# A nanobody on the helical face of a Fur family regulator

The surface covered by this nanobody is a patch of helices and adjoining loops on a Fur family transcriptional regulator from Bacteroidota. All structures and outcomes here are computed, and none rests on a binding experiment.

Target: MEQDDSIWKRHQLRPTPCRRMVMECLDTSGRAMSEREIRLAVGEEFDRTTLYRNMISLEENGFIHRIVVAQGVVKYAANPDNQPAQRHAHFFCKHCGNVWCLRQAQTFKVEIPLGFQVEEEEIVVRGLCRACQEA

Starting nanobody: QVKLQESGGGLVQPGGSLRLSCASSVPLSSILRMGWYRQAPGKQRELVAGIWLSGFAVYADSVKGRFTISRDDAKNTVFLQMNSLTTEDTAVYYCNAIELPLRGLGEYWGQGTQVTVSS

Predicted structure:
């Protein structure tokens, strides 16, 4: 899908070449991608610091979301319609490390005790993907 | 495997033009990004221009306004139109392709084509 300049203006975010390349990768990936995979796809035109800063901006503005599936395992996925993601679960394959968004999956509502402040909620389903089951 | 075949290089005088072609053995719809890199003697390879599946294009600052990258999906070919050439553009130009993420992000290179700009 072509990236519309009006989407960037609605989010008050300049569509730098780096940001557009990252979105191109994630919109076509079919799965969440690590920073390393994103760097491979966009090439070495931008150093790691520049890429990281642009990814933070994309996340802060609702274009992508970060998925923490384990200590030191962080993935990124594009948000549908470039809107902040609705709550959903993620599937993590323990063998290949790939992560998918389970957008049709429903999660349990968690009752939070009075006086607790929720800052973040993540639901991760762990297992083996189809390809890795055949390995 | 994606096979890439460059053509169109050669010798040209300063101020002249050349058009490079890169034919792909697979449909361009299966490629996330195609582009041109160049390497002059004693220098590192550098990006010249890239074009994404969406048609989004980027250019190195040194070639903006002079070079144009384009794609012809019916011919499975990406072009680089190079105008107003200077001796600083002398290099081997390589076609590069990166497959869609769903296809594994494979990276492929052509064999290179020499562009020489001299008076």
């Amino acid at each position: 899908m072509e990236q519309d300049d009006s989407i960037w203006k609605r989010h008050q975010l300049r569509p730098t070449p780096c940001r557009r390349m990252v979105m191109e990768c994630l919109d076509t990936s079919g799965r969440a991608m690590s920073e390393r995979e994103i760097r491979l796809a966009v090439g070495e035109e931008f150093d790691r610091t520049t890429l990281y800063r642009n990814m933070i901006s994309l996340e802060e503005n609702g274009f992508i979301h970060r998925i923490v599936v384990a200590q030191g395992v962080v993935k990124y996925a594009a948000n549908p319609d470039n809107q902040p993601a609705q709550r959903h679960a993620h599937f993590f394959c323990k063998h290949c490390g790939n992560v998918w968004c389970l957008r049709q999956a429903q999660t349990f509502k968690v009752e939070i005790p009075l006086g607790f402040q929720v800052e973040e909620e993540e639901i991760v389903v762990r297992g083996l993907c189809r390809a890795c089951q055949e390995a | 495997q994606v096979k890439l075949q460059e053509s169109g290089g050669g010798l040209v005088q300063p101020g002249g033009s050349l058009r490079l072609s890169c034919a792909s053995s697979v449909p361009l719809s299966s490629i996330l990004r195609m582009g041109w890199y160049r390497q002059a003697p004693g220098k590192q390879r550098e990006l010249v221009a890239g074009i994404w599946l969406s048609g989004f294009a980027v250019y190195a600052d040194s070639v903006k306004g002079r070079f144009t990258i384009s794609r012809d999906d019916a011919k499975n070919t990406v072009f680089l139109q190079m105008n107003s050439l200077t001796t600083e553009d002398t290099a081997v130009y390589y076609c590069n392709a990166i497959e869609l993420p769903l296809r594994g992000l494979g990276e492929y290179w052509g064999q290179g084509t020499q562009v020489t700009v001299s008076s």

Numbering runs sequentially along each chain, without an antibody scheme. The nanobody's CDR2 lies against the helix bearing target Arg20, Met21 and Glu24, its CDR1 meets Cys25 and Val42, and its CDR3 reaches Ser29, Met33 and Glu37. Each mutant is built from and compared with the reference, the best design so far, which is initially the starting nanobody.

## 1. L32I/R33Y

L32I/R33Y is predicted to bind far worse. In the reference, these CDR1 residues do different jobs: Leu32 rests against target Cys25, and Arg33 hydrogen-bonds to the backbone of target Val42. The mutant has no reliable pose, so its contacts are unknown, and neither replacement can be blamed alone.

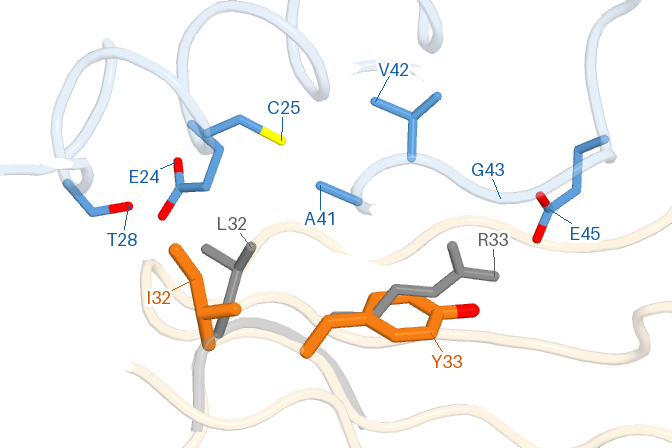
L32I/R33Y is overlaid on the earlier pose near target Cys25 and Val42, with old side chains gray, new ones orange and target residues blue. In every panel, a dashed line is a polar contact in that particular model; some don't hold up in repeat predictions, and the text doesn't count them.

## 2. R33K

R33K is inferior by the score, and its placement is uncertain. Lysine retains the positive charge but is shorter and lacks arginine's flat array of hydrogen-bond donors. Reaching the backbone of target Val42 may therefore take more than charge.

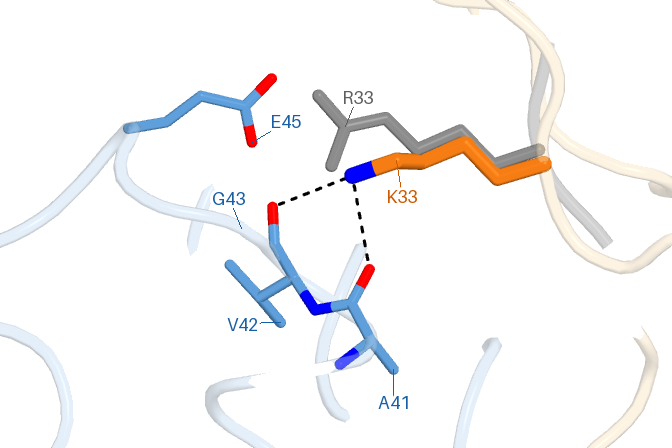
R33K is shown near target Ala41, Val42 and Glu45.

## 3. S54D

With S54D, the nanobody is predicted to bind far worse. The reference's Ser54, in CDR2, hydrogen-bonds to target Glu24 through both backbone and side chain. Aspartate would put one carboxylate beside another, making repulsion a likely cause, although no dependable pose is available to confirm it.

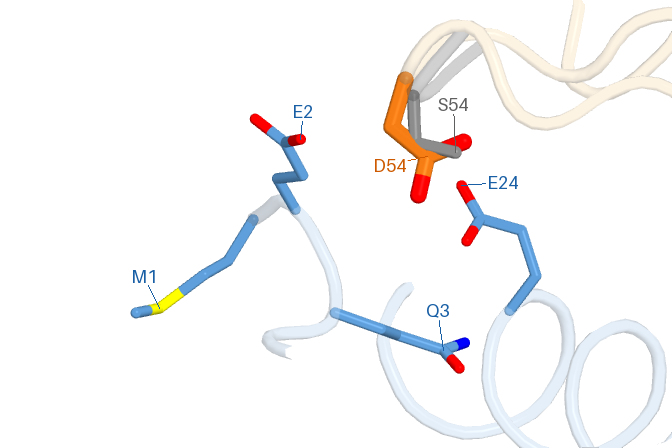
S54D is superimposed on the earlier pose beside target Glu24.

## 4. R33V/V58I/I98K/L102T

R33V/V58I/I98K/L102T is inferior by the score. In the reference, Val58 contacts target Met21, Ile98 grazes Leu40 and Ala41, and Leu102 lies against Ser29 and Gly30. The mutant alters all three and removes the arginine that bonds to target Val42. Its binding mode is unresolved, and the four effects cannot be separated.

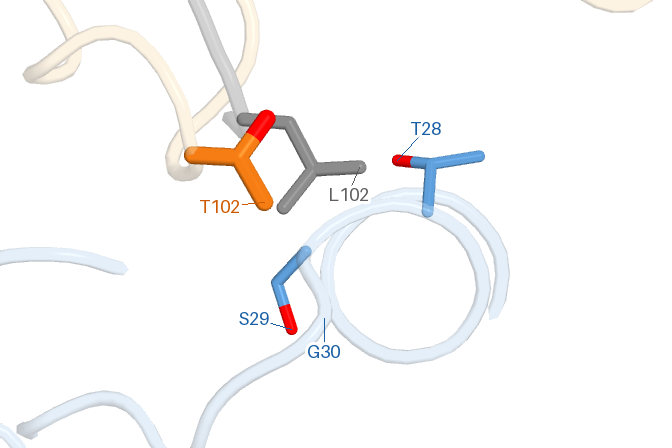
L102T is shown with target Thr28, Ser29 and Gly30.

## 5. F56I

F56I is predicted to bind worse. Phe56 of CDR2 lies against target Arg20, whose long side chain suits a flat aromatic partner. A compact, branched isoleucine probably covers it less well, though the mutant cannot be positioned with confidence.

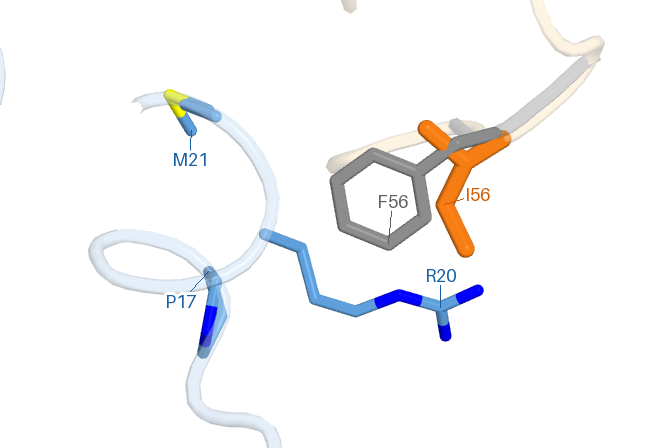
F56I is overlaid on the earlier pose near target Pro17, Arg20 and Met21.

## 6. L32R/W52L/L53R/L100H

By the score, L32R/W52L/L53R/L100H is far inferior. The reference's Leu32 contacts target Cys25 and its Trp52 covers Met21 and Glu24, while Leu53 and Leu100 only brush Glu24 and Thr28, respectively. Losing a large ring and making three nonpolar positions polar could each be costly. No trustworthy pose emerges to distinguish these possibilities.

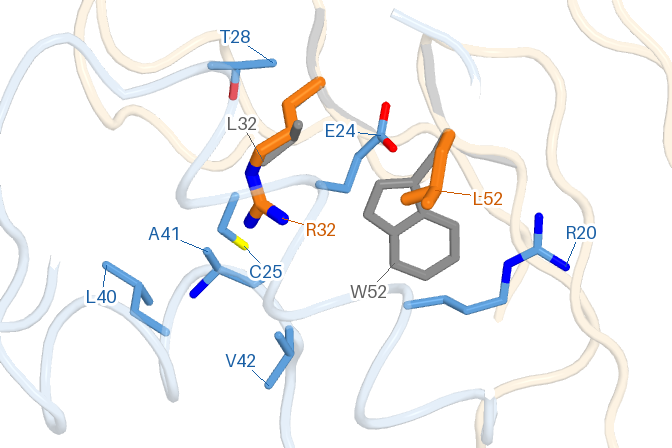
L32R and W52L are laid onto the earlier pose near target Glu24, Cys25 and Thr28.

## 7. S54R

S54R is predicted to bind better and becomes the reference. Where serine hydrogen-bonded to target Glu24, arginine forms salt bridges with both Glu24 and Asp27 and lies along Asp27 and Thr28. Binder Leu53 also gains contact with Thr28, while framework Tyr37 loses its hydrogen bond to target Glu45. The two acids sit one helical turn apart, and a long cation able to engage both plausibly explains the advantage.

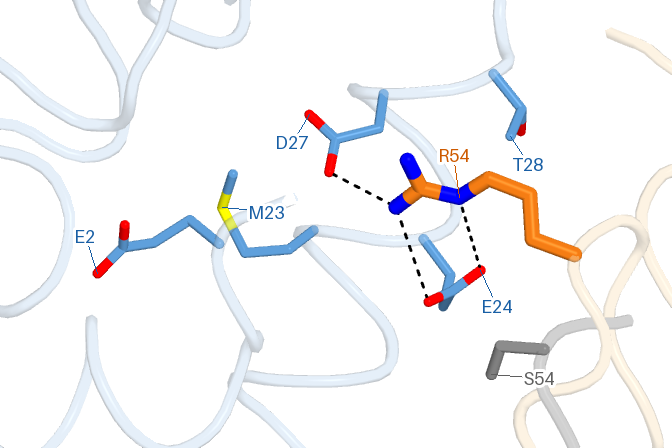
S54R is shown with target Glu24, Asp27 and Thr28.

## 8. L53I/P101L

L53I/P101L is superior by the score, and both replacements are carried forward. Ile53 contacts target Thr28 as leucine did. In CDR3, Leu101 keeps the backbone hydrogen bond to target Arg31 but gives up proline's packing against Ser29, Arg31 and Met33.

Nearby residues readjust. Binder Leu32 shifts from target Cys25 to Thr28, Ile98 gains Leu40, Leu100 gains Ser29, and Leu102 leaves Gly30 and Arg31. Removing proline may let the loop settle differently, but neither replacement is tested alone here.

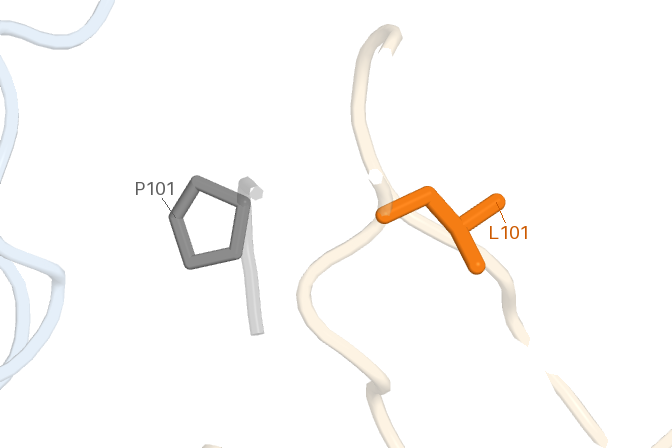
P101L is shown with the old binder laid onto the new pose and no target residue close enough to draw.

## 9. L32M/W52F/F56Y/L100V

The mutant L32M/W52F/F56Y/L100V is predicted to bind better and becomes the reference. Met32 trades leucine's contact with target Thr28 for contacts with Cys25, Ser29 and Met33.

The other three positions touch less of the target than before. Phe52 keeps Met21 and Glu24 but loses Cys25, Tyr56 keeps Arg20 and Glu24 but loses Met21, and Val100 keeps Ser29 but loses Arg31. The flexible reach of methionine is an attractive explanation, yet the gain can be assigned only to the set.

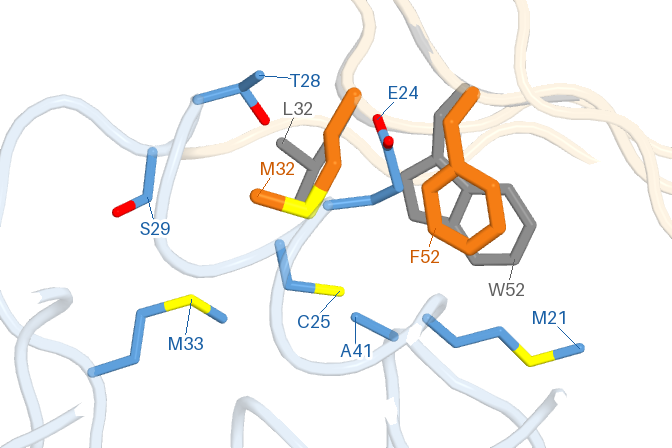
L32M and W52F are shown with target Met21, Glu24, Cys25, Ser29 and Met33.

## 10. L101M

L101M leaves the score essentially unchanged, so leucine stays. Both residues hydrogen-bond to target Arg31 through the backbone, which probably explains why exchanging these side chains matters so little.

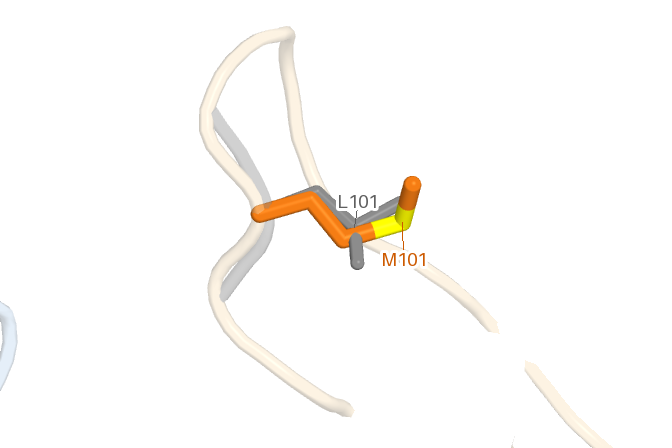
L101M is shown with no target residue near enough to draw.

## 11. R54D

R54D is predicted to bind far worse and yields no credible pose. It removes the cation that bridges target Glu24 and Asp27 and puts a negative charge in its place. The result agrees with S54D: in two backgrounds, this acidic patch appears to repel aspartate.

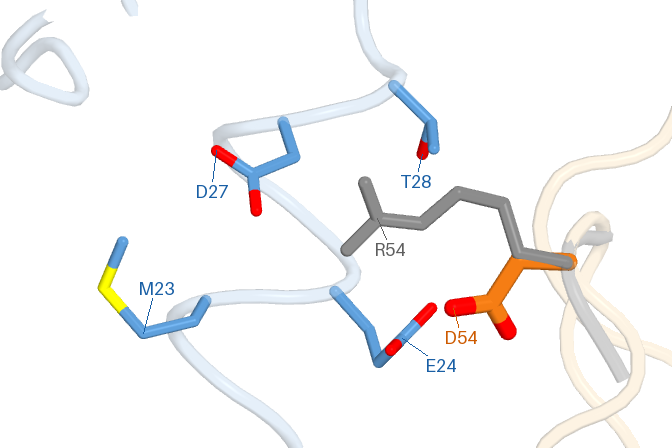
R54D is overlaid on the earlier pose beside target Glu24 and Asp27.

## 12. I53L/Y56H

I53L/Y56H is inferior by the score. Leu53 has no persistent target contact where isoleucine met Thr28. His56 hydrogen-bonds to target Glu24 but no longer covers Arg20 as tyrosine did.

Elsewhere, binder Phe52 gains target Cys25, but Arg54 loses its salt bridge to Glu24, Met32 loses Met33, and Leu102 loses Ala131. The new hydrogen bond seems not to repay these losses, although each replacement's share is unknown.

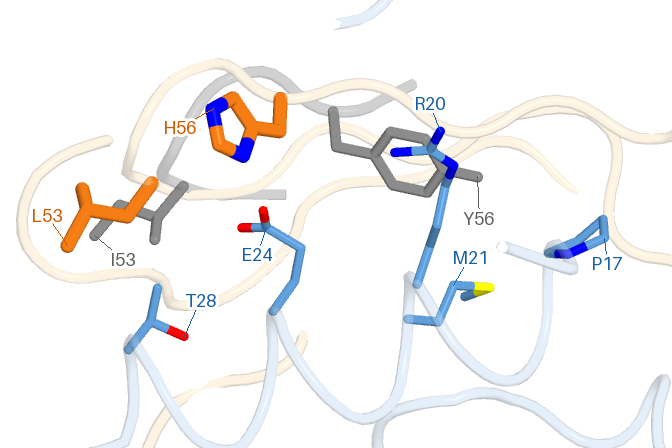
I53L/Y56H is shown with target Arg20, Glu24 and Thr28.

## 13. I53T

I53T is predicted to bind about as well as the reference, which keeps isoleucine. Threonine, also β-branched, maintains the contact with target Thr28. Binder Phe52 gains target Cys25, while Val100, Leu102 and Leu105 lose Ser29, Ala131 and Met33, respectively. Position 53 apparently need not be wholly nonpolar.

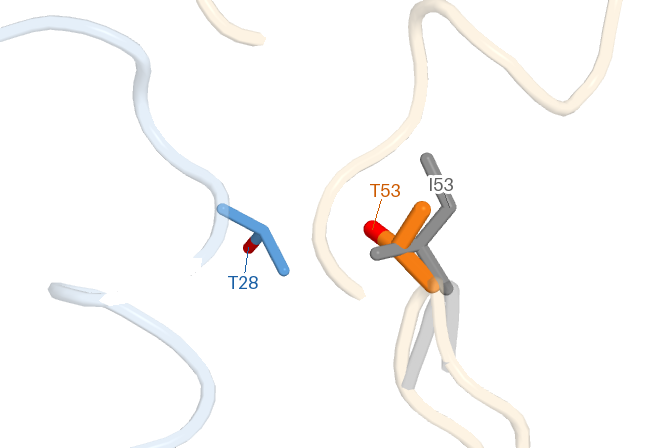
I53T is shown beside target Thr28.

## 14. Y56R

Y56R is far inferior by the score. Arg56 forms salt bridges with target Glu2 and Glu24, but it also brings a positive charge close to target Arg20, where tyrosine offered a neutral ring. Binder Arg54 loses its bridge to Glu24 and its packing against Asp27, and Met32 loses target Met33.

New contacts from binder Arg33 and Leu47 to Met21, and from Phe52 to Cys25, do not compensate. The likely costs are repulsion from Arg20 and competition between two binder arginines for Glu24.

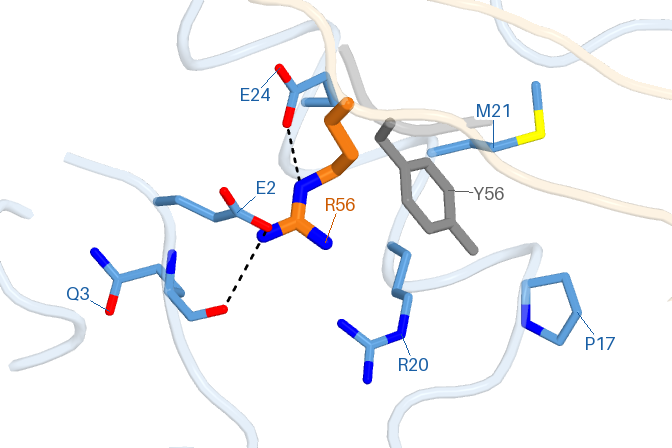
Y56R is shown among target Glu2, Arg20 and Glu24.

## 15. F52M/L101Y/L102N/E107R

F52M/L101Y/L102N/E107R is predicted to bind worse. Met52 retains the contacts with target Met21 and Glu24, and Tyr101 retains the backbone bond to Arg31. Asn102 keeps a backbone bond to target Asn98 but loses leucine's packing against Cys96 and Ala131. Arg107 pairs with target Glu44, whereas glutamate only skimmed Leu40.

Binder Arg33 exchanges its bond to the Ala41 backbone for contact with Val42 and a salt bridge to Glu45. Arg54 swaps its Glu24 bridge for a backbone hydrogen bond, and Met32 loses target Met33. Lost packing may outweigh the new ion pairs, but no single replacement is isolated.

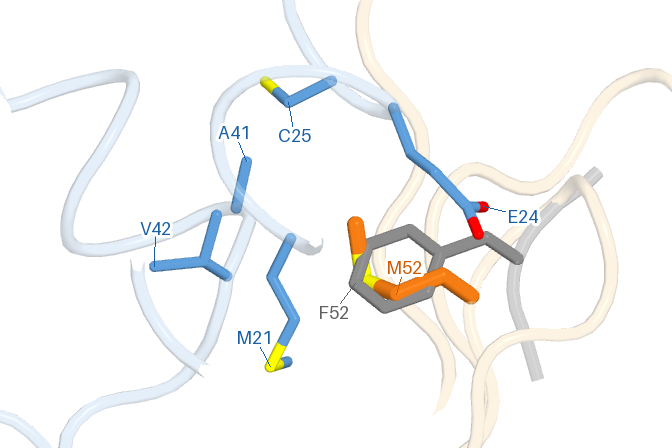
F52M is shown with target Met21, Glu24 and Cys25.

## 16. Y56F

Y56F is about level with the reference by the score, and tyrosine is retained. Phenylalanine covers target Arg20 and Glu24 as tyrosine does, and adds Met21. The ring thus seems to matter more than the hydroxyl, which suggests that F56Y contributed little to mutant 9.

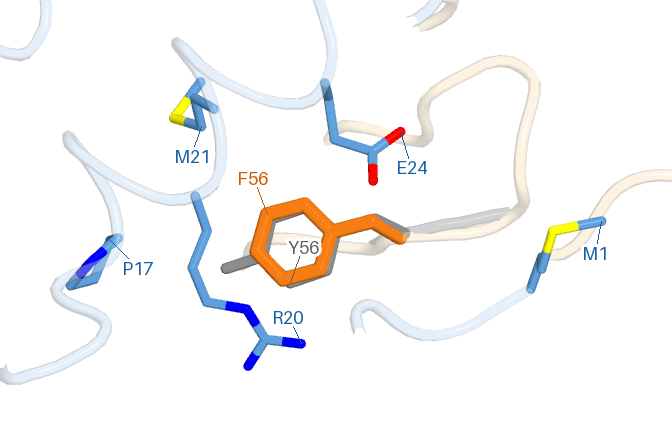
Y56F is shown with target Arg20, Met21 and Glu24.

## The final design

Mutant 9 is the best overall. It carries L32M/W52F/L53I/S54R/F56Y/L100V/P101L, has a confidently modelled interface, and is predicted to bind far better than the starting nanobody.

Final nanobody: QVKLQESGGGLVQPGGSLRLSCASSVPLSSIMRMGWYRQAPGKQRELVAGIFIRGYAVYADSVKGRFTISRDDAKNTVFLQMNSLTTEDTAVYYCNAIEVLLRGLGEYWGQGTQVTVSS

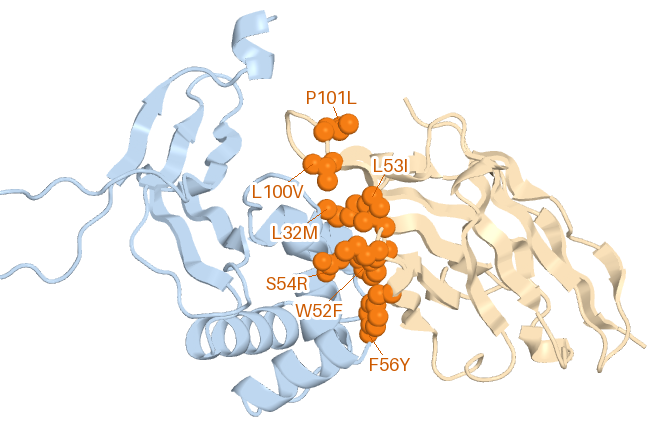
The whole final complex is shown with the target pale blue, the binder pale orange and side chains that differ from the start as orange spheres.

## What this target asks of a binder

The predictions most clearly favor charge and shape matching between CDR2 and the target helix. They support arginine at binder position 54 to span Glu24 and Asp27, and phenylalanine or tyrosine at 56 to cover Arg20. Isoleucine or threonine serves at 53, against Thr28. Binder Phe52 and Val58 cover Met21, though neither is tested alone.

In CDR1, arginine is preferred to lysine at 33, where it bonds to the target backbone at Ala41 or Val42. The final design also uses Met32 to reach target Cys25, Ser29 and Met33.

CDR3 combines backbone recognition with nonpolar packing. Binder Leu101 and Gly104 hydrogen-bond to target Arg31, with methionine equally acceptable at 101. Binder Leu102 and Arg103 meet the region around Cys96, and Leu105 covers Met33, Glu37, Leu40 and Ala41. These last three positions are supported mainly by their modelled contacts.

The predictions disfavor aspartate at 54 and isoleucine or arginine at 56. A new salt bridge is not enough in itself: all three posed mutants that lose the bridge from binder Arg54 to target Glu24 fare worse, despite gaining other polar contacts.